# Nanobody variants against bacterial DNA ligase

The target is a bacterial DNA ligase: MTAHDEFFKFPSTPHIAWLAAGSPRADKVLDLDDAKAMLDGGVIVEEKVDGANLGISVDGSGGFCVQNRGTILGPGAHPQFQPLWGWLAAREERLRAALGTGLILFGEWCFAVHSIRYTRLPDWFLGFDVYDRTAGRFWSTRRRDALLEALGIEGVPRVGAGRFTMEGLVALLGSSGLTEGPLEGVYVRQEDEDWLLDRAKLVRGEFVQSIEEHWRTRKLEKNALAR

The starting nanobody, numbered sequentially along its chain, is: ELQLVESGGGLVQAGGSLTVSCAASGFTSSIIRMGWSRQAPGKERELVAAILLNGNTYYADTVKGRFTISRDNAKNTLYLQMNSLKPEDTAMYYCAATLLYVSGNKWTASHYWGQGTQVTVSG

This is the structural model for those sequences.
């Protein structure tokens, strides 16, 4: 059995609009018609949290596979992941039972400050997606949230829901639910009852201008949990 | 074409107060953000305060508690009330605005600056 049997690269998410100076270099921006179609159908809007993307799954031998971006994490991973192993161990039986070999739980790992300093995180891991390997699709927030609740795992903050004009969506770029300042951005989710249908992101222009190039190489600074 | 005209700058004693304003005109797209930046001689331009379409505001740490940004949407005029002024606040103050519009079949934003108004704090 190998950990690589469980790898699934989290797909890139296009911008629904580009609000910063200059042009997005590598990221795609939705065409006007695609953006309109998404917003006209009604969407769920959640805070885009500034941390490290993690995917948690269980391999065929019952061991955990933890992935970050394009790599599988091991004991020598960046120091920001040091508390992750204890976090997993405390939840081992519940996670194994709930995920089986068919699900990947994606979340944002928020131990280290990247660009935004968080002061009231409910936990280090904030869940945002569940990938169903059998269906080849992501779950709706309704199904995701039921799983997170059963596991006692926190999810990312809800910002809004419904139909939006682009101006209305931009107006949701306000205060973070996790600190005393503005959020990085939001994810915009088009769903049916059971499945994610499409996803886009909207990032605050000022956040794009403030991103530090190599946060991984600077001294690790820890975020803070709410107590 | 969007035009941003600042006014209200001047000379003020340390500890004093001053209000600068910025009138926006000549636009057909939504202004989704307005703000103030400042630039002292020999220094980089720095963000001072901003107000978003939803009314949310934010401030640089150096001015929190002393400066208040506000917007009159009916007049499309942005204000910065500056209290407890310090010599370190001396700078050219620039109004900035961000317009949301469609370009190249995509939603995007353009960023505009005014000509600036000088604020000088003596003492």
């Amino acid at each position: 059995m190998t950990a690589h049997d469980e790898f699934f690269k989290f797909p890139s998410t296009p911008h629904i609009a580009w609000l910063a100076a200059g042009s997005p270099r590598a990221d795609k921006v939705l065409d006007l018609d695609d953006a309109k179609a998404m917003l006209d159908g009604g969407v769920i809007v959640e805070e885009k949290v500034d941390g490290a993307n993690l995917g948690i799954s269980v391999d065929g031998s019952g061991g955990f596979c933890v992935q970050n971006r394009g790599t599988i994490l091991g004991p020598g991973a960046h120091p920001q992941f040091q508390p992750l192993w204890g976090w997993l161990a405390a939840r081992e039986e519940r996670l194994r039972a709930a995920l089986g070999t068919g699900l990947i739980l994606f979340g944002e790992w928020c131990f280290a400050v990247h660009s935004i300093r968080y002061t009231r995180l409910p936990d280090w891991f904030l869940g945002f997606d569940v990938y169903d390997r059998t269906a080849g699709r992501f779950w709706s927030t309704r199904r995701r949230d039921a799983l997170l609740e059963a596991l006692g795992i926190e999810g990312v903050p809800r910002v809004g829901a419904g139909r939006f004009t682009m101006e209305g969506l931009v107006a949701l770029l306000g205060s973070s639910g996790l600190t005393e300042g503005p959020l990085e951005g939001v994810y915009v989710r088009q769903e049916d009852e059971d499945w994610l249908l499409d996803r886009a992101k909207l990032v605050r222009g000022e956040f794009v201008q403030s991103i530090e190039e190599h946060w991984r190489t600077r001294k690790l600074e820890k975020n803070a949990l709410a107590r | 074409e969007l035009q941003l005209v600042e006014s209200g700058g001047g000379l003020v004693q340390a500890g004093g107060s001053l209000t600068v304003s910025c009138a926006a005109s000549g636009f057909t797209s939504s202004i989704i953000r307005m703000g103030w930046s400042r630039q002292a001689p020999g220094k980089e331009r720095e963000l001072v305060a901003a107000i978003l379409l939803n009314g949310n505001t934010y401030y640089a740490d150096t001015v929190k508690g002393r400066f208040t940004i506000s917007r009159d949407n009916a007049k499309n005029t942005l204000y910065l009330q500056m209290n407890s002024l310090k010599p370190e606040d001396t700078a050219m103050y620039y109004c900035a605005a961000t317009l949301l519009y469609v370009s190249g079949n995509k939603w995007t934003a353009s960023h505009y600056w005014g000509q600036g108004t000088q604020v000088t704090v003596s003492g």

All structures and binding outcomes here are computed predictions, and none has been checked by experiment.

1. The first round makes two replacements in the nanobody, N54G in CDR2 and T108V in CDR3. N54 rests on target A171 and hydrogen-bonds to its backbone, while T108 bonds to the backbone of target W18. The modelled interaction gets stronger, and this variant becomes the template for further replacements. G54 and V108 only graze those same partners, so the contacts do not explain the gain.

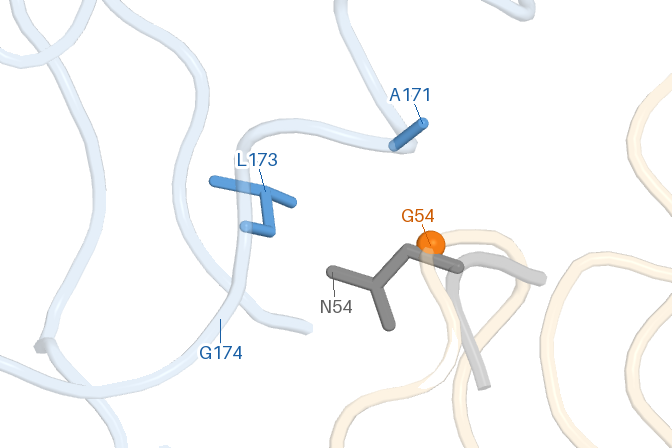
N54G beside target A171, L173 and G174, with the old side chain in gray, the new residue in orange and the target in blue. Each close-up shows one of several predicted models, with close polar atoms joined by dashes; the description keeps to bonds found in a majority of the models.

2. Next come L53Y and K106F. L53 lies against target E167 and A171; K106 touches target V29, bonds to its backbone and forms a salt bridge with D31. The result is a far weaker modelled interaction, so the template stays. Y53 shifts to target V170, A171 and L173, and F106 lies along V29, L30 and D31. The aromatic packing may be poor compensation for the lysine's polar bonds, though the tyrosine could also be responsible.

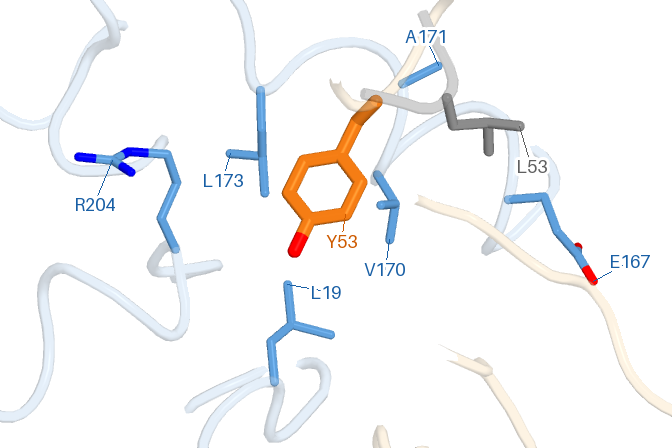
L53Y among target E167, V170, A171 and L173.

3. L53N and K106V alter the same two positions, facing target E167/A171 and V29/D31. Again the modelled interaction gets much weaker. N53 finds no lasting partner, V106 keeps only its packing against target V29, and nanobody S30 loses its hydrogen bond to target E167. Giving up a hydrophobic contact and a charge pair together is the likely cost.

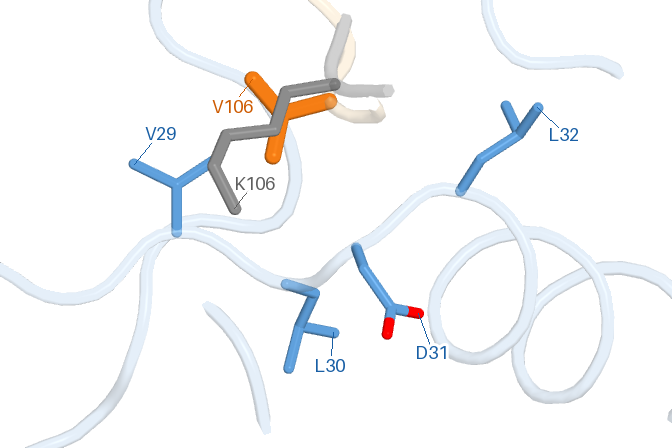
K106V beside target V29, L30, D31 and L32.

4. This round pairs N105V with W107K in CDR3. N105 and W107 make main-chain hydrogen bonds with target L32 and W18, respectively, and the tryptophan sits against target A17, L32 and M166. The modelled interaction weakens sharply, and both are dropped. The variant cannot be placed reliably, but a charged lysine would plausibly suit that nonpolar patch badly.

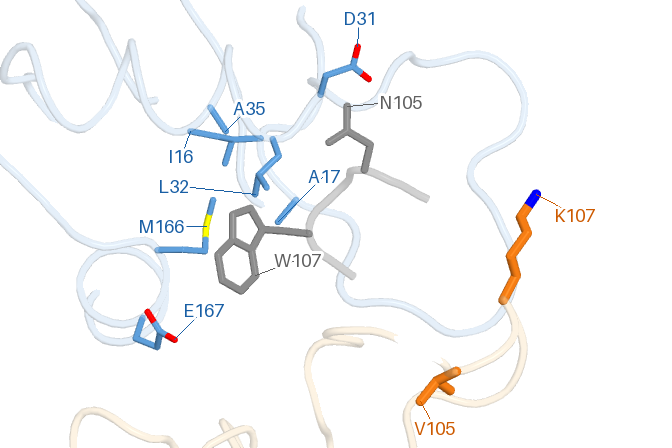
W107K and N105V overlaid on the template's pose, near target A17, L32, A35 and M166.

5. W107Y changes the ring on that patch, while V108Y replaces a valine that just brushes target W18. Compared with the template, the modelled interaction is weaker. Y107 keeps the tryptophan's partners and adds target A35 and K36, and Y108 leans on W18. Nanobody S30 gains packing against target E167, but H111 leaves target A21. Tyrosine may fill the patch less well despite having more neighbours, although neither replacement is tested alone.

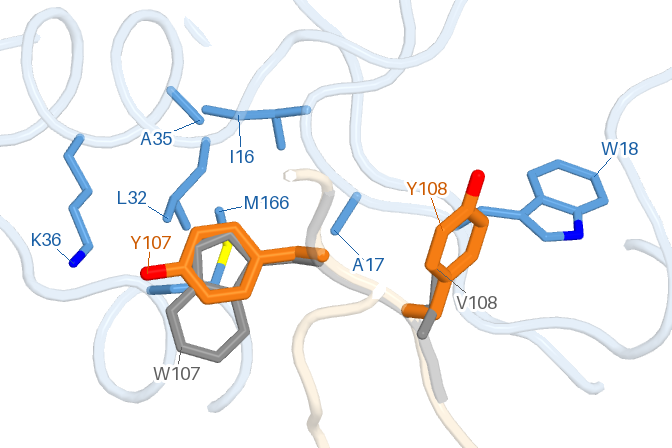
W107Y and V108Y with target A17, W18, L32, A35, K36 and M166.

6. In CDR2, L53H replaces the leucine on target E167 and A171, and G54R the glycine skimming A171. This leaves the modelled interaction far weaker. H53 holds no stable contact, although R54 reaches target A171 and nanobody N56 gains a bond to that residue's backbone. In CDR1, S30 loses its bond to target E167 and R33 its packing on target E206, suggesting that the larger polar pair disturbs the neighbouring loop's fit.

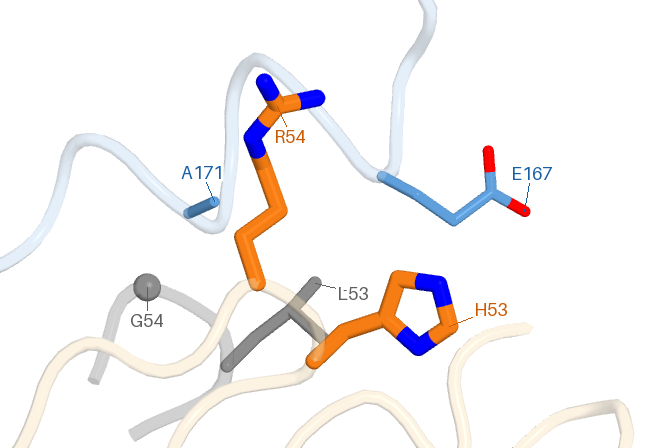
L53H and G54R beside target E167 and A171.

7. G54I is combined with N105F. The glycine sits at the edge of target A171, and the asparagine pairs with the L32 backbone. A much weaker modelled interaction follows, leaving the template in place. No dependable binding geometry emerges; added bulk at either site could be the obstacle.

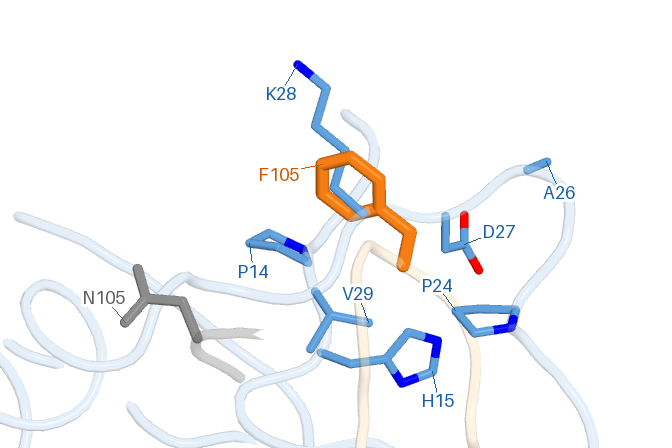
N105F superimposed on the template's pose, with target P14, H15, A26, D27, K28 and V29.

8. The replacements here are L52F and L100I. L52 lightly touches target L173 and G174, while L100 rests against target M166 and E167. The modelled interaction gets weaker, and neither is kept. F52 meets target R204, I100 retains E167 but loses M166, and the bond from nanobody S30 to E167 disappears. Branching nearer the backbone may keep I100 from reaching the methionine.

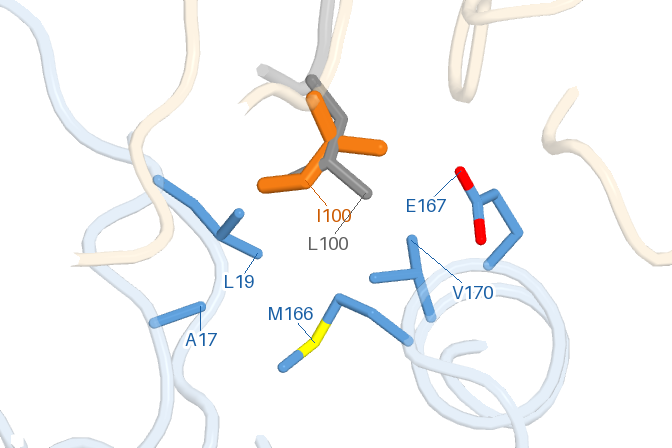
L100I near target A17, L19, M166, E167 and V170.

9. L52S changes the same leucine near target L173 and G174, this time alongside A109W. A109 pairs with the backbone of target W18 and tucks against L19. The modelled interaction becomes far weaker. With no trustworthy pose there are no new contacts to read, but tryptophan may be too large where the two backbones run so close.

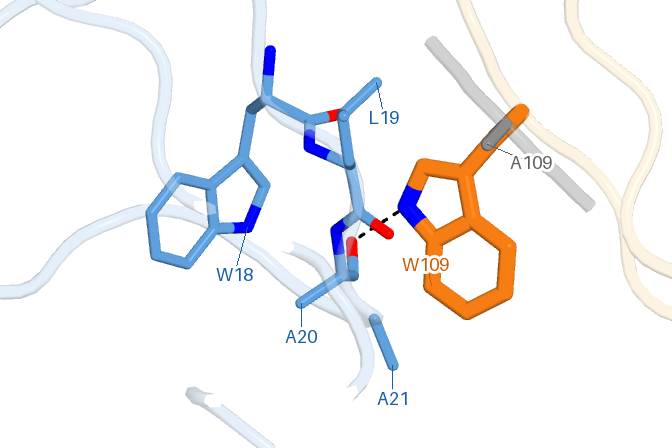
A109W beside target W18, L19, A20 and A21.

10. Y58W replaces a tyrosine lying on target G181 and P182, and N105S the asparagine paired with target L32. The template stands, as the modelled interaction weakens greatly. W58 keeps only P182, S105 preserves the backbone bond, and nanobody S30 loses its bond to target E167. These modest changes do not fully account for so large a drop.

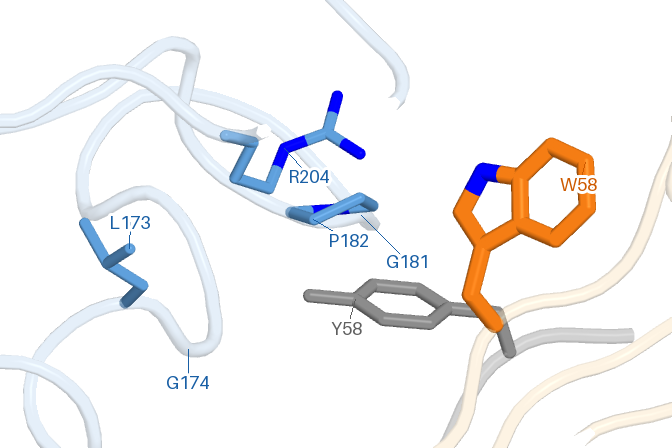
Y58W with target L173, G174, G181, P182 and R204.

11. L53I and N56T both fall in CDR2, where L53 contacts target E167 and A171 and N56 contacts target G174. The modelled interaction strengthens, making this the new template. I53 settles against target V170 and A171, while T56 stays on G174. Isoleucine may fit this helical surface better while preserving its hydrophobic contact, though the threonine could contribute as much.

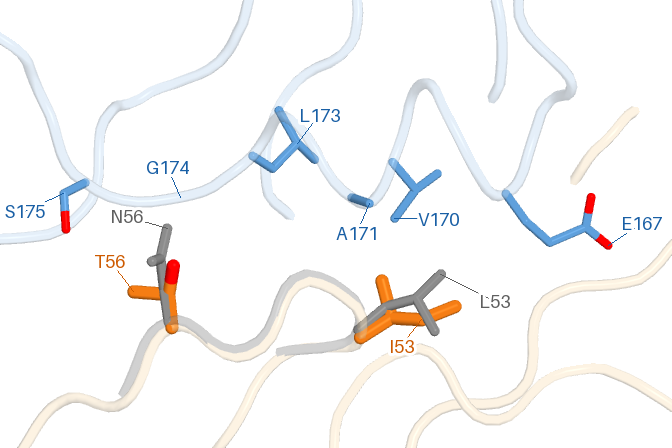
L53I and N56T near target E167, V170, A171 and G174.

12. This round introduces S29G and L52D. S29 has no consistent partner, and L52, in the current template, rests on target L173. The pair gives a stronger modelled interaction and is carried forward. G29 remains unengaged, and D52 scarcely reaches L173. Nanobody Y58 leaves target P182, H111 loses a bond to the target L19 backbone, and R33 comes near the like-charged target R204. The contacts do not explain the gain, although aspartate might offset that positive charge.

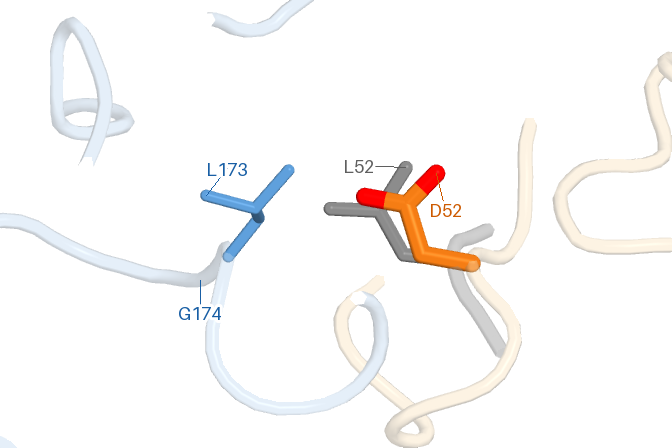
L52D beside target L173 and G174.

13. I32Q is tried with A109P. I32 covers target V170, and A109 touches target L19 while bonding to the W18 backbone. The modelled interaction is much weaker, so both are set aside. The complex has no reliable predicted arrangement. Proline lacks an amide hydrogen and may disrupt the backbone pairing, while glutamine would put a polar group against the valine.

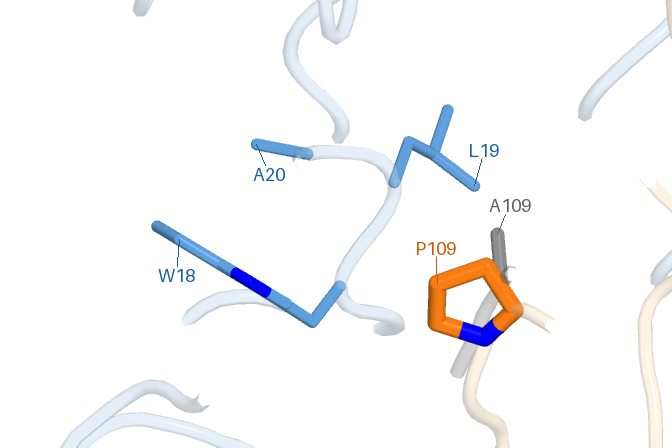
A109P beside target W18, L19 and A20.

14. R33H replaces the arginine that lies against target E206 and forms a salt bridge with it; H111W replaces the histidine on target A21. The modelled interaction weakens, and the template is unchanged. H33 now meets target F207 and V208, W111 meets E206 and F207, and nanobody L47 and Y58 reach target I211, with Y58 also on W215. This suggests a repositioned nanobody whose new packing does not repay the lost contacts.

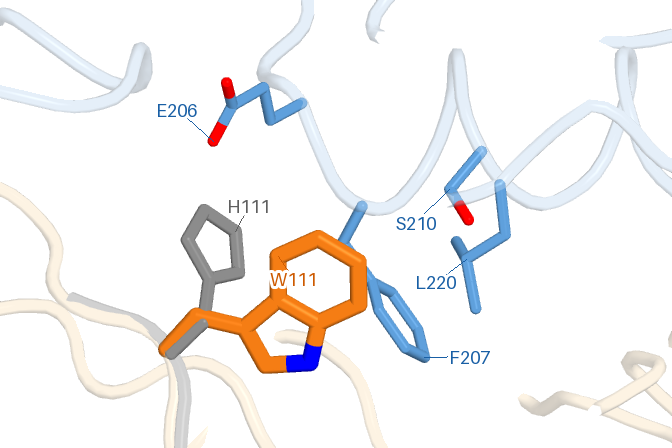
H111W with the template overlaid on the variant's pose, near target E206, F207, S210 and L220.

The best design is the round 12 template, carrying S29G, L52D, L53I, N54G, N56T and T108V. Its interface is predicted with confidence, and its modelled interaction is far stronger than that of the starting nanobody.

Its sequence is: ELQLVESGGGLVQAGGSLTVSCAASGFTGSIIRMGWSRQAPGKERELVAAIDIGGTTYYADTVKGRFTISRDNAKNTLYLQMNSLKPEDTAMYYCAATLLYVSGNKWVASHYWGQGTQVTVSG

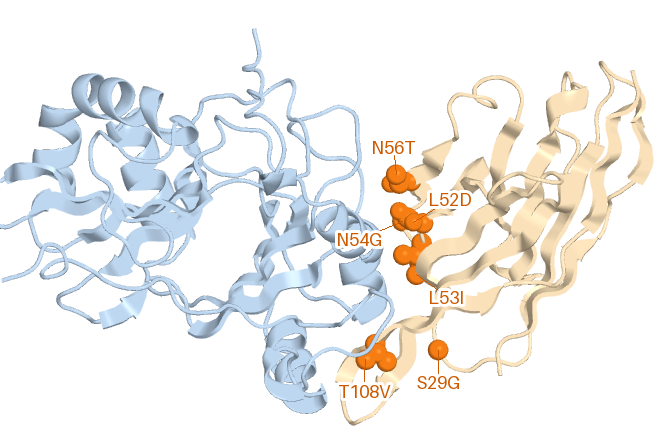
The whole final complex, with the target in pale blue, the nanobody in pale orange and the side chains that differ from the start as orange spheres.

Against this target, the predictions favor a CDR3 that pairs backbone to backbone, through N105 with target L32 and through W107 and A109 with target W18. Around these bonds they favor a large aromatic at 107 against target A17, L32 and M166, a small alanine at 109, and aliphatic L100 and V102 on target M166 and L32. Nanobody K106 supplies hydrogen bonds to the target backbone at A26 and V29, and H111 rests on target A21.

On the target surface formed by E167, V170 and A171, the preferred nanobody residues are aliphatic I32 and I53, with S30 hydrogen-bonding to E167. Compact D52, G54 and T56 accompany them, and positively charged R33 pairs with target E206.

Since every replacement comes in a pair, individual preferences remain inferences. The predictions argue against lysine at 107, bulk or proline at 109, polar or aromatic residues at 53, large residues at 54, and giving up R33, N105 or K106.